Tuning an antibody Fv against a ParB/Sulfiredoxin domain-containing protein

The target, from Arcobacter ellisii and possibly a single domain of this protein: MKLDEIIILDRLRSINTDMISPLSDSIQRNGLLNPITINQNNILISGYHRYTACKELNFETILCNIVNTEDEDKMKLIEIDENLIRAELE

The starting Fv: VH: EVQLVQSGAEVKKPGASVKVSCKASGYNFAASNIHWVRQAPGQGLEWMGRIYIKLDRINYAQKFQGRVTMTRDTSISTAYMELSRLRSDDTAVYYCARRRLDYWGQGTLVTVSS VL: QSVLTQPPSVSEAPRQRVTISCSGSSSNIGDYNVHWYQQLPGKAPKLLIYYDNRRAAGVSDRFSGSKSGTSASLAISGLQSEDEADYYCAAWDDSLDAWVFGGGTKLTVL

Co-folded model of the target and the binder:
């Protein structure tokens, strides 16, 4: 999936900015190990830290899982992303 | 290079409408959104609303609900903001900006005077 | 009247350091990242800092941002005359369902 085709809603809660640099370092060494999650309309559901790290690394594409949902629950998105950040750093 | 180029300055009478255009280049317009922000002379920035281009999903600031219409034409990478029933306190520079307000157009001065 | 509170003006001598505060609430800065904009006279705003503390492309490392609780701060070191501008903080506000700005801070380099 091309990074520039992913739609980011303004209602995404605070990202942990301290995680972006270590995440970028890991992705640069190891590639993206855990795909981000988008819906059928290319709206980002989970993985905003990984999306941001890949974008700052100037990646053109990113691995994605697609789920069929119109539910954009911010609390779920933040929680899922934080767990996968930890997995990516390991 | 990301660019947002707006239509030229306008002078309107109270009660009229104005439609400002914002032409985007250098990025995937359809996958992004466009915000409209205004600034009255000597004043701060005021968010008017945003349109997600591909989704055609729009959010208007409550102050402008009922007077503002945001549209787009993806075939020419252009967003539009129309403000109706103008009054003198609508005199301002109107800016378009890309997602998260990261790139801004040059601004369009709209002067409302009788 | 602005949702986010900034001092109306700050001033400092060349080559010194200045900070600009931005105070909000749990519905905005408490839950959402802060972004900072520079507006030179007669120009459109320009992004300086995004996600609280990350510099936009091409922005000097003299500019830095931080956030604690419901407050944020922009710091400018090594002040230069070209830094004279208005500075705005911004964040999403969940209760208003809108982007909100500070009232702006005019920086003067004396």
């Amino acid at each position: 999936m091309k990074l520039d085709e992913i739609i980011i809603l303004d209602r995404l809660r605070s990202i942990n900015t301290d995680m972006i640099s270590p995440l970028s370092d890991s992705i640069q060494r190891n590639g993206l190990l855990n795909p981000i999650t988008i819906n059928q309309n290319n709206i980002l559901i989970s993985g905003y830290h990984r999306y941001t790290a890949c974008k700052e690394l100037n990646f053109e594409t990113i691995l994605c899982n697609i789920v069929n949902t119109e539910d954009e629950d911010k609390m779920k998105l933040i929680e899922i992303d934080e767990n996968l950040i930890r997995a990516e750093l390991e | 290079e990301v660019q947002l180029v707006q239509s030229g300055a306008e002078v309107k009478k109270p009660g009229a409408s104005v439609k400002v255009s914002c032409k985007a280049s250098g990025y995937n317009f359809a996958a992004s959104n466009i915000h409209w922000v205004r600034q009255a002379p000597g004043q701060g920035l005021e968010w008017m609303g945003r349109i997600y281009i591909k989704l055609d999903r729009i959010n208007y600031a409550q102050k402008f609900q009922g007077r503002v219409t945001m549209t787009r034409d993806t075939s020419i990478s252009t967003a539009y903001m129309e403000l109706s029933r103008l009054r003198s306190d609508d005199t301002a520079v109107y800016y378009c900006a890309r997602r998260r307000l990261d790139y801004w157009g040059q601004g369009t001065l709209v002067t409302v005077s009788s | 009247q602005s949702v986010l509170t900034q001092p109306p003006s700050v001033s400092e001598a060349p080559r010194q350091r200045v900070t600009i505060s931005c105070s909000g609430s749990s519905s905005n800065i408490g839950d959402y990242n802060v972004h900072w904009y520079q507006q030179l006279p007669g120009k459109a705003p320009k992004l300086l800092i995004y996600y609280d503390n990350r510099r936009a492309a091409g922005v000097s490392d003299r500019f830095s941002g931080s956030k604690s609780g419901t407050s944020a701060s922009l710091a400018i070191s090594g002040l230069q005359s070209e830094d004279e501008a208005d500075y705005y903080c911004a964040a999403w506000d969940d209760s208003l369902d809108a982007w909100v700005f500070g009232g702006g801070t005019k920086l003067t380099v004396l």

The site centres on the target's stretch from Asp4 to Thr17, with Ile43 and Tyr48 alongside. It spans helix and loop, mixing hydrophobic side chains such as Ile7, Leu9 and Ile15 with the charged Asp10, Arg11 and Arg13. Binder residues carry H: for the heavy chain or L: for the light, numbered sequentially along each; residues without a prefix are the target's. All structures and outcomes are computed, and none is confirmed by experiment.

Mutant 1. L:Ala56, in CDR-L2, has no lasting contact with the target. Is L:A56P expected to increase affinity? Prediction: No, affinity should stay about the same. Proline makes no lasting contact either, and its rigid ring seems tolerated here. The starting Fv remains the working design.

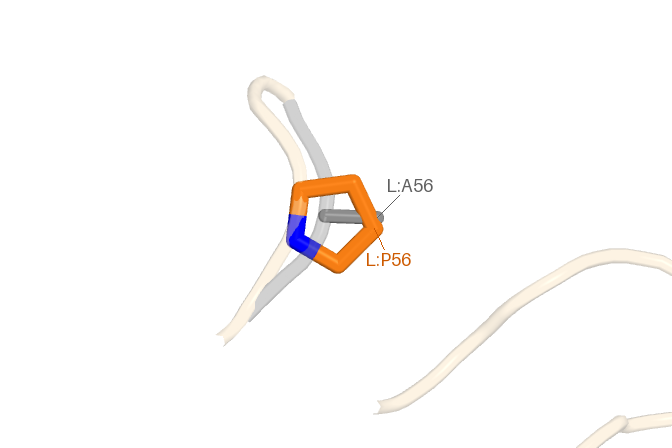
L:A56P, old side chain gray and new orange, with no target residue (blue in close-ups) near enough to draw. These views use one predicted model apiece and draw its polar contacts as dashes; the text counts only contacts that most of the models share.

Mutant 2. L:D97N removes a CDR-L3 charge that pairs with Arg11. Which is predicted to bind more strongly, the mutant or the working design? Prediction: Neither; they look equivalent. Asparagine only grazes Arg11, so this salt bridge appears dispensable. The change is not kept.

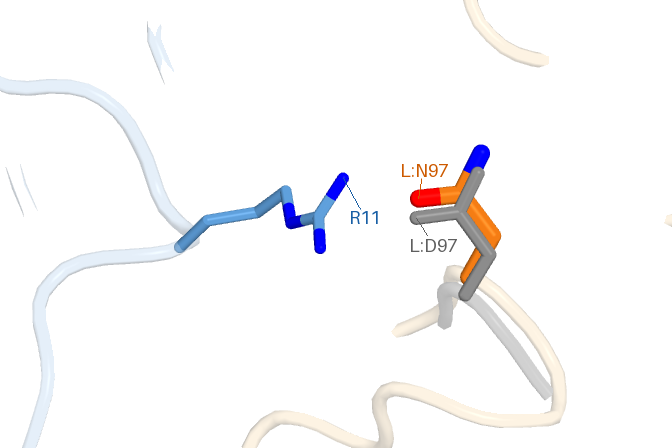
L:D97N beside the target's Arg11.

Mutant 3. L:Trp92, in CDR-L3, rests against Asp10 and Arg11. Does L:W92Y compromise recognition of the target? Prediction: No, recognition improves, and this becomes the working design. Tyrosine covers the same residues, while L:Tyr32 gains a hydrogen bond to the Arg11 backbone. Packing is lost between L:Tyr32 and Leu12 and between L:Tyr51 and Tyr48. The smaller ring may let the neighbouring loop settle more favorably.

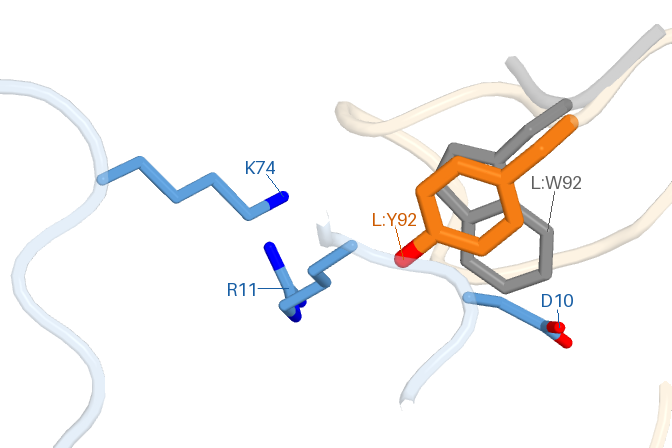
L:W92Y with the target's Asp10, Arg11 and Lys74.

Mutant 4. Is binding impaired by L:Y92K, which replaces the ring lying against Asp10 and Arg11? Prediction: Yes, modelled binding is impaired, so tyrosine stays. Lysine retains only the Asp10 contact, and L:Tyr32 loses both its packing and its hydrogen bond with Arg11. A flexible, positive chain probably supports that arginine less well than a flat ring.

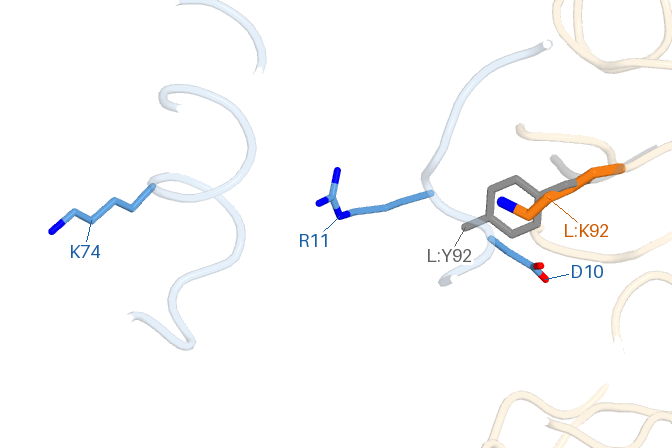
L:Y92K with the target's Asp10, Arg11 and Lys74.

Mutant 5. H:Arg99, in CDR-H3, sits near the similarly charged Lys55. If we swap in H:R99N, does the binder hold on any differently? Prediction: Not really; the computed hold is as before. Asparagine brushes Asp10, and H:Arg100 gains a hydrogen bond to Tyr48. Any repulsion from Lys55 apparently costs little, and the working design stands.

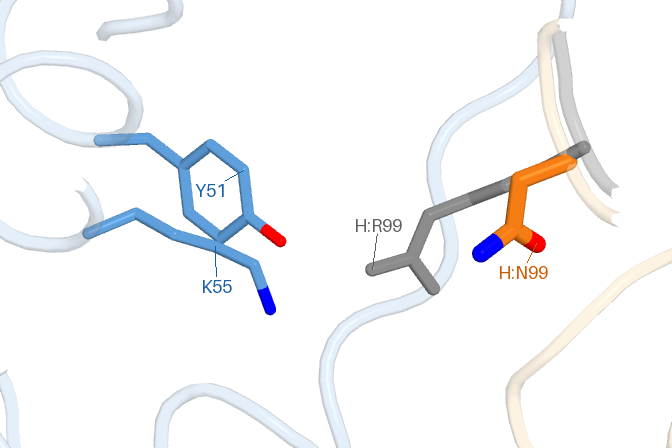
H:R99N with the target's Tyr51 and Lys55.

Mutant 6. L:Asn33, in CDR-L1, touches Ser14 and Ile15 and hydrogen-bonds to the Ile15 backbone. Is L:N33F expected to increase affinity? Prediction: No, a decrease is expected, and the change is dropped. Phenylalanine meets Ser14, Thr17 and Tyr48 but lacks that bond. L:Tyr32 also loses its bond to Arg11, and L:Tyr51 leaves Ile15, suggesting that the bulky ring disturbs its neighbours.

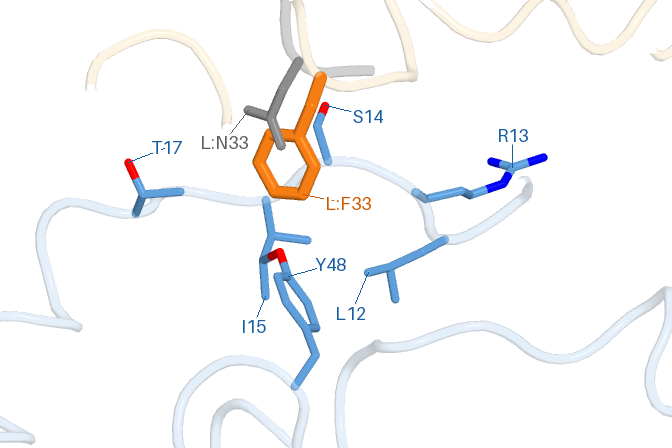
L:N33F among target residues including Ser14, Ile15, Thr17 and Tyr48.

Mutant 7. L:N33S shortens the same asparagine beside Ser14 and Ile15. Which should bind more strongly, this mutant or the working design? Prediction: They look equivalent, so asparagine stays. Serine only skims both residues and gives up the backbone bond, while L:Asp94 gains a salt bridge to Lys76. Unless that bridge compensates, phenylalanine's problem is more likely its bulk than the missing bond.

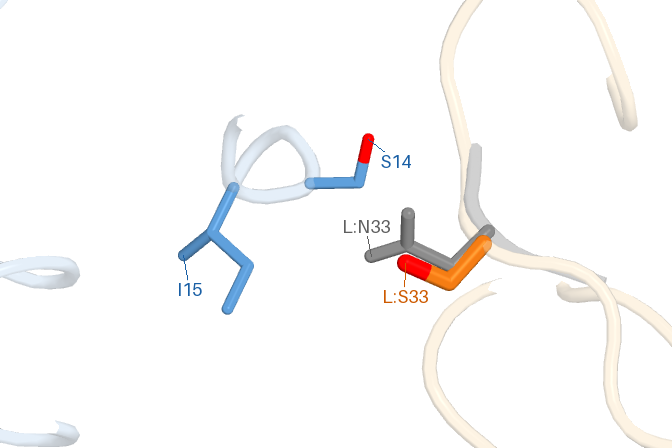
L:N33S beside the target's Ser14 and Ile15.

Mutant 8. H:Tyr52, in CDR-H2, lies against Leu9 and hydrogen-bonds to the Asp10 backbone. H:Arg100, in CDR-H3, grazes Ile8 and Tyr48, while L:Tyr51, in CDR-L2, touches Ile15 and bonds to Tyr48. Does H:Y52H + H:R100Y + L:Y51L compromise recognition? Prediction: Yes, recognition suffers, and none is kept. Histidine and leucine preserve the packing without the hydrogen bonds, and H:Tyr100 finds no stable partner. H:Lys54 also leaves Ile7, and L:Tyr32 loses its Arg11 bond. The missing bonds are a plausible cause, but no single change can be blamed.

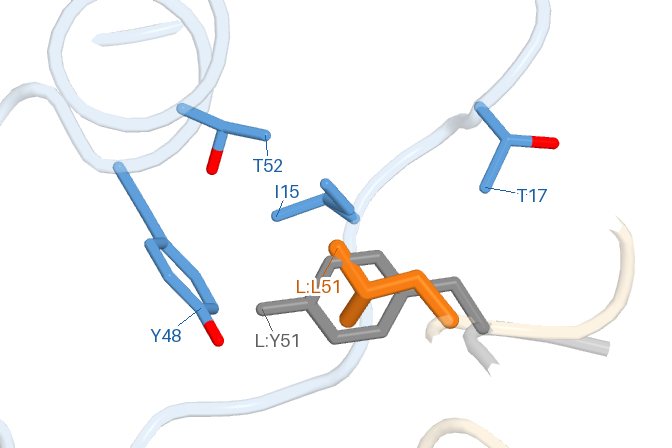
L:Y51L with the target's Ile15, Thr17, Tyr48 and Thr52.

Mutant 9. H:Leu55, in CDR-H2, contacts Ile7 and Ile43. In CDR-L1, the L:Asp31 backbone bonds to Ser14, and L:Asn33 engages Ser14 and Ile15. Is binding impaired by H:L55Y + L:D31L + L:N33Q? Prediction: Yes, weaker binding is expected, and the set is discarded. New hydrogen bonds do form, including H:Tyr55 to Glu72 and L:Gln33 to the Arg13 backbone, and L:Leu31 leans on Arg13. However, H:Lys54 and H:Tyr55 miss Ile7, and L:Gln33 misses Ile15. These losses may outweigh the gains.

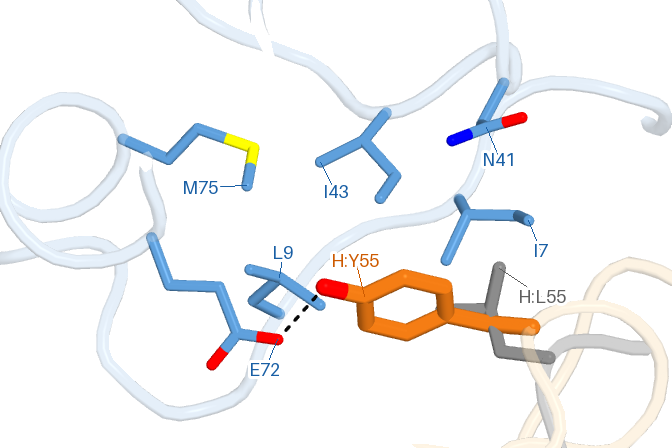
H:L55Y among target residues including Ile7, Leu9, Ile43 and Glu72.

Mutant 10. If we swap in L:Y92I, replacing the tyrosine against Asp10 and Arg11, does the binder hold on differently? Prediction: Yes, its modelled grip loosens, so tyrosine remains. Like lysine, isoleucine reaches only Asp10, and the bond from L:Tyr32 to Arg11 disappears. Hydrophobicity alone seems unable to replace the ring's shape.

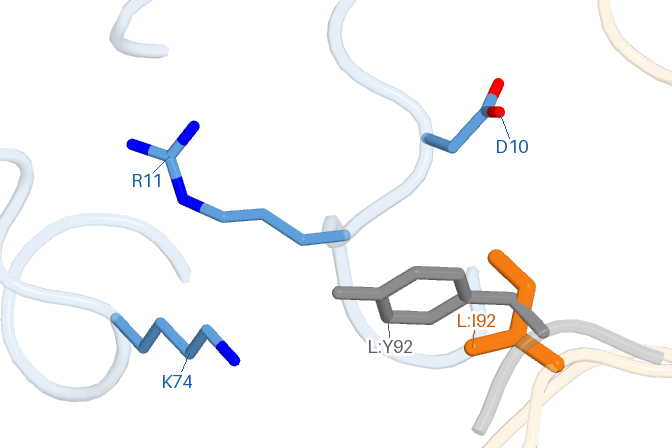
L:Y92I with the target's Asp10, Arg11 and Lys74.

Mutant 11. L:Asp94, in CDR-L3, forms a salt bridge with Arg11. Is L:D94Y expected to increase affinity? Prediction: No real difference is expected, and aspartate stays. Tyrosine makes no persistent contact, so this bridge also looks expendable on its own, perhaps because water competes for such charges.

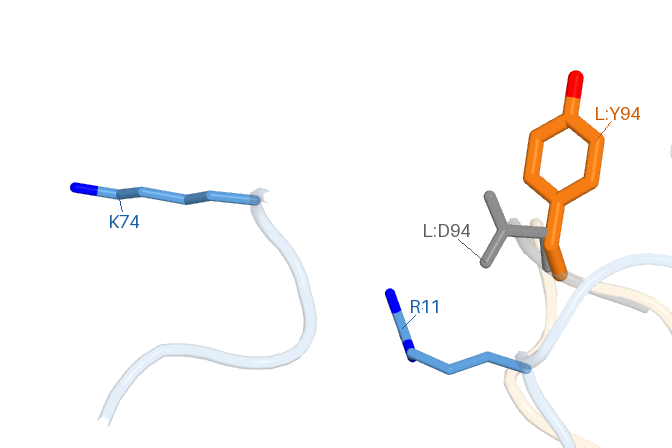
L:D94Y with the target's Arg11 and Lys74.

Mutant 12. H:Arg57, in CDR-H2, pairs with Glu72, and H:Arg99 lies near Lys55. L:Arg54, in CDR-L2, touches Thr17 and pairs with Glu56. How does H:R57W + H:R99N + L:R54L rank against the working design? Prediction: The mutant is computed to bind more strongly and becomes the working design. Tryptophan lies against Leu9 and Ile43, leucine keeps the Thr17 contact, and asparagine brushes Asp10. H:Asn33 gains a hydrogen bond to Asp10, and H:Leu55 reaches Asn41. Covering hydrophobic surface plausibly repays the lost salt bridges. Since H:R99N alone is neutral, the gain probably needs one or both of the other changes.

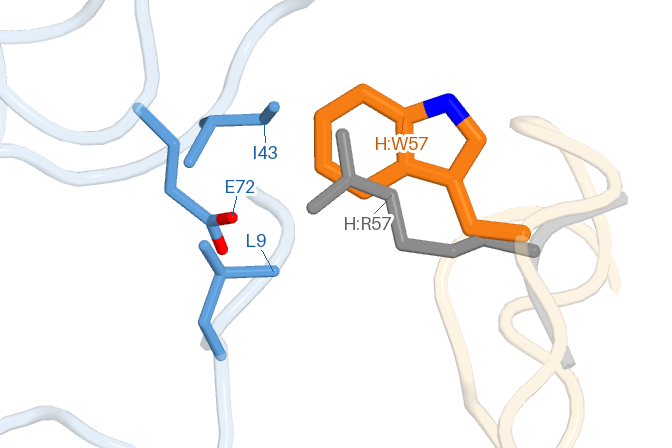
H:R57W with the target's Leu9, Ile43 and Glu72.

Mutant 13. H:Tyr52 rests on Leu9 and hydrogen-bonds to the Asp10 backbone. Does H:Y52F, which removes only its hydroxyl, compromise recognition? Prediction: Yes, severely, so tyrosine is retained. Phenylalanine contacts Ile7 and Leu9 but cannot make the bond. The bonds from H:Asn33 to Asp10 and L:Tyr32 to Arg11 also vanish, and new light-chain bonds to Ser14 and Glu56 do not compensate. The hydroxyl probably anchors this segment, consistent with the loss of the same bond in mutant 8.

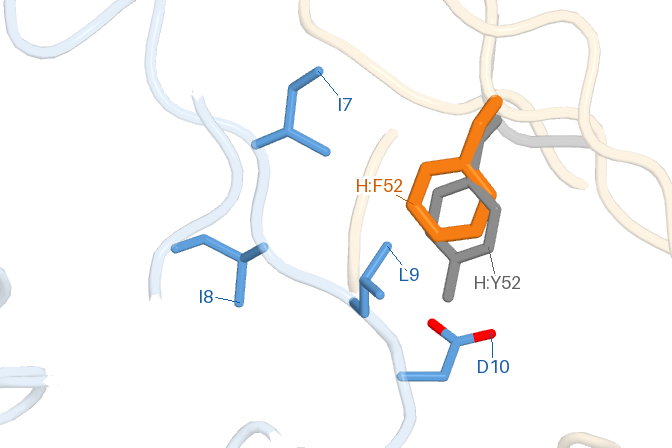
H:Y52F with the target's Ile7, Ile8, Leu9 and Asp10.

Mutant 14. L:Tyr51 engages Ile15 and Tyr48, L:Tyr92 covers Asp10 and Arg11, and L:Trp99, in CDR-L3, both touches and hydrogen-bonds to Asp10. Is binding impaired by L:Y51I + L:Y92D + L:W99A? Prediction: Yes, modelled binding falls sharply, and the set is rejected. Isoleucine meets Ile15 and Thr17 without bonding to Tyr48, aspartate scarcely reaches Asp10 or Arg11, and alanine has no steady partner. L:Tyr32 again loses its Arg11 bond. Stripping rings from around Asp10 while adding a like charge is a likely cause, though the individual effects cannot be separated.

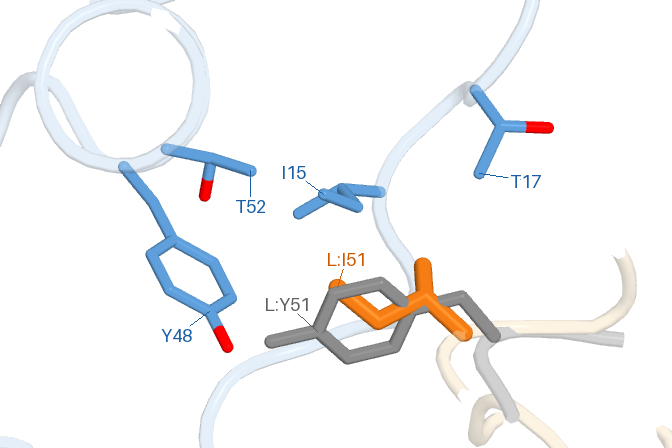
L:Y51I with the target's Ile15, Thr17, Tyr48 and Thr52.

Mutant 15. H:Arg100 now lies against Ile8. If we reverse its charge with H:R100D, does the binder hold on differently? Prediction: Yes, it is expected to hold on better, and the change joins the working design. Aspartate only just reaches Arg13. L:Tyr32 takes over packing against Ser14 from L:Asn33, and H:Leu55 leaves Asn41. These contacts do not clearly explain the gain, though a negative charge may suit the surroundings of Arg13 better.

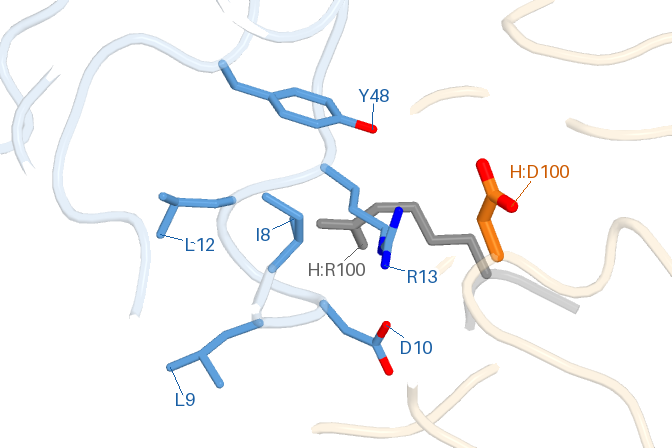
H:R100D among target residues including Ile8, Asp10, Arg13 and Tyr48.

Mutant 16. L:Tyr32, in CDR-L1, spans Arg11, Arg13 and Ser14 and bonds to the Arg11 backbone. L:Asn33 and L:Tyr51 both touch Ile15, bonding to its backbone and to Tyr48 respectively. Is L:Y32Q + L:N33M + L:Y51M expected to increase affinity? Prediction: No, a large decrease is expected, and the working design stands. Glutamine makes only glancing contacts, L:Met33 lies against Arg13 and Ile15, and L:Met51 shifts to Thr52. None keeps the old hydrogen bonds, and together these flexible chains probably fit the surface less closely.

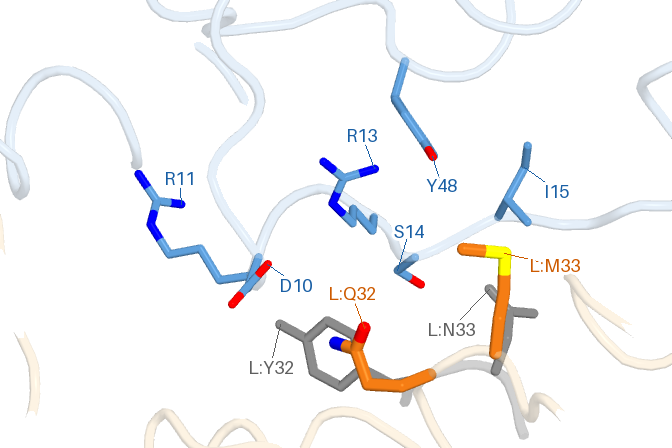
L:Y32Q + L:N33M among target residues including Arg11, Arg13, Ser14 and Ile15.

Mutant 17. H:Asn28, in CDR-H1, touches Asp4 and hydrogen-bonds to its backbone. Which should bind more strongly, H:N28R or the working design? Prediction: Neither; they look alike, and the change is left out. Arginine contacts Asp4 and Glu5, trading the backbone bond for a salt bridge with Glu5 in what seems an even exchange.

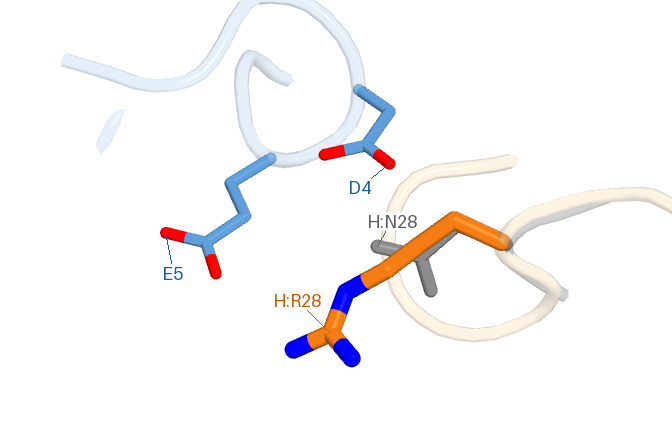
H:N28R beside the target's Asp4 and Glu5.

The best design overall is mutant 15, which carries H:R57W + H:R99N + H:R100D + L:R54L + L:W92Y. It is predicted to bind far better than the starting Fv, and its interface is modelled with confidence.

Its sequence: VH: EVQLVQSGAEVKKPGASVKVSCKASGYNFAASNIHWVRQAPGQGLEWMGRIYIKLDWINYAQKFQGRVTMTRDTSISTAYMELSRLRSDDTAVYYCARNDLDYWGQGTLVTVSS VL: QSVLTQPPSVSEAPRQRVTISCSGSSSNIGDYNVHWYQQLPGKAPKLLIYYDNLRAAGVSDRFSGSKSGTSASLAISGLQSEDEADYYCAAYDDSLDAWVFGGGTKLTVL

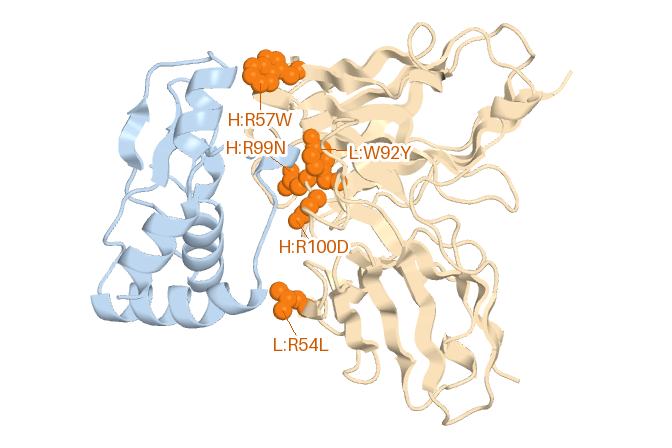
The whole final complex, target pale blue and binder pale orange, with side chains that differ from the start as orange spheres.

The predictions favor a binder that surrounds the target's Asp10 and Arg11 with aromatic side chains able to form hydrogen bonds. The clearest requirements are H:Tyr52, whose hydroxyl reaches the Asp10 backbone, and L:Tyr92, which outperforms tryptophan, lysine and isoleucine. L:Tyr32, L:Trp99 and, beside Ile15 and Tyr48, L:Tyr51 also look worth keeping, although that evidence comes from combined changes. H:Asn33 and H:Arg50 give Asp10 polar partners but are untested.

The predictions also favor hydrophobic cover for Ile7, Leu9 and Ile43, supplied by H:Leu55 and H:Trp57, though neither is tested alone. Near Arg13 they prefer H:Asp100 to arginine, and at L:33 they accept a small polar residue, asparagine or serine. They argue against a bulky ring at L:33, against removing the H:Tyr52 hydroxyl, and against replacing the central rings with small or flexible side chains. Gaining or losing an individual salt bridge at H:28, L:94 or L:97 makes little predicted difference.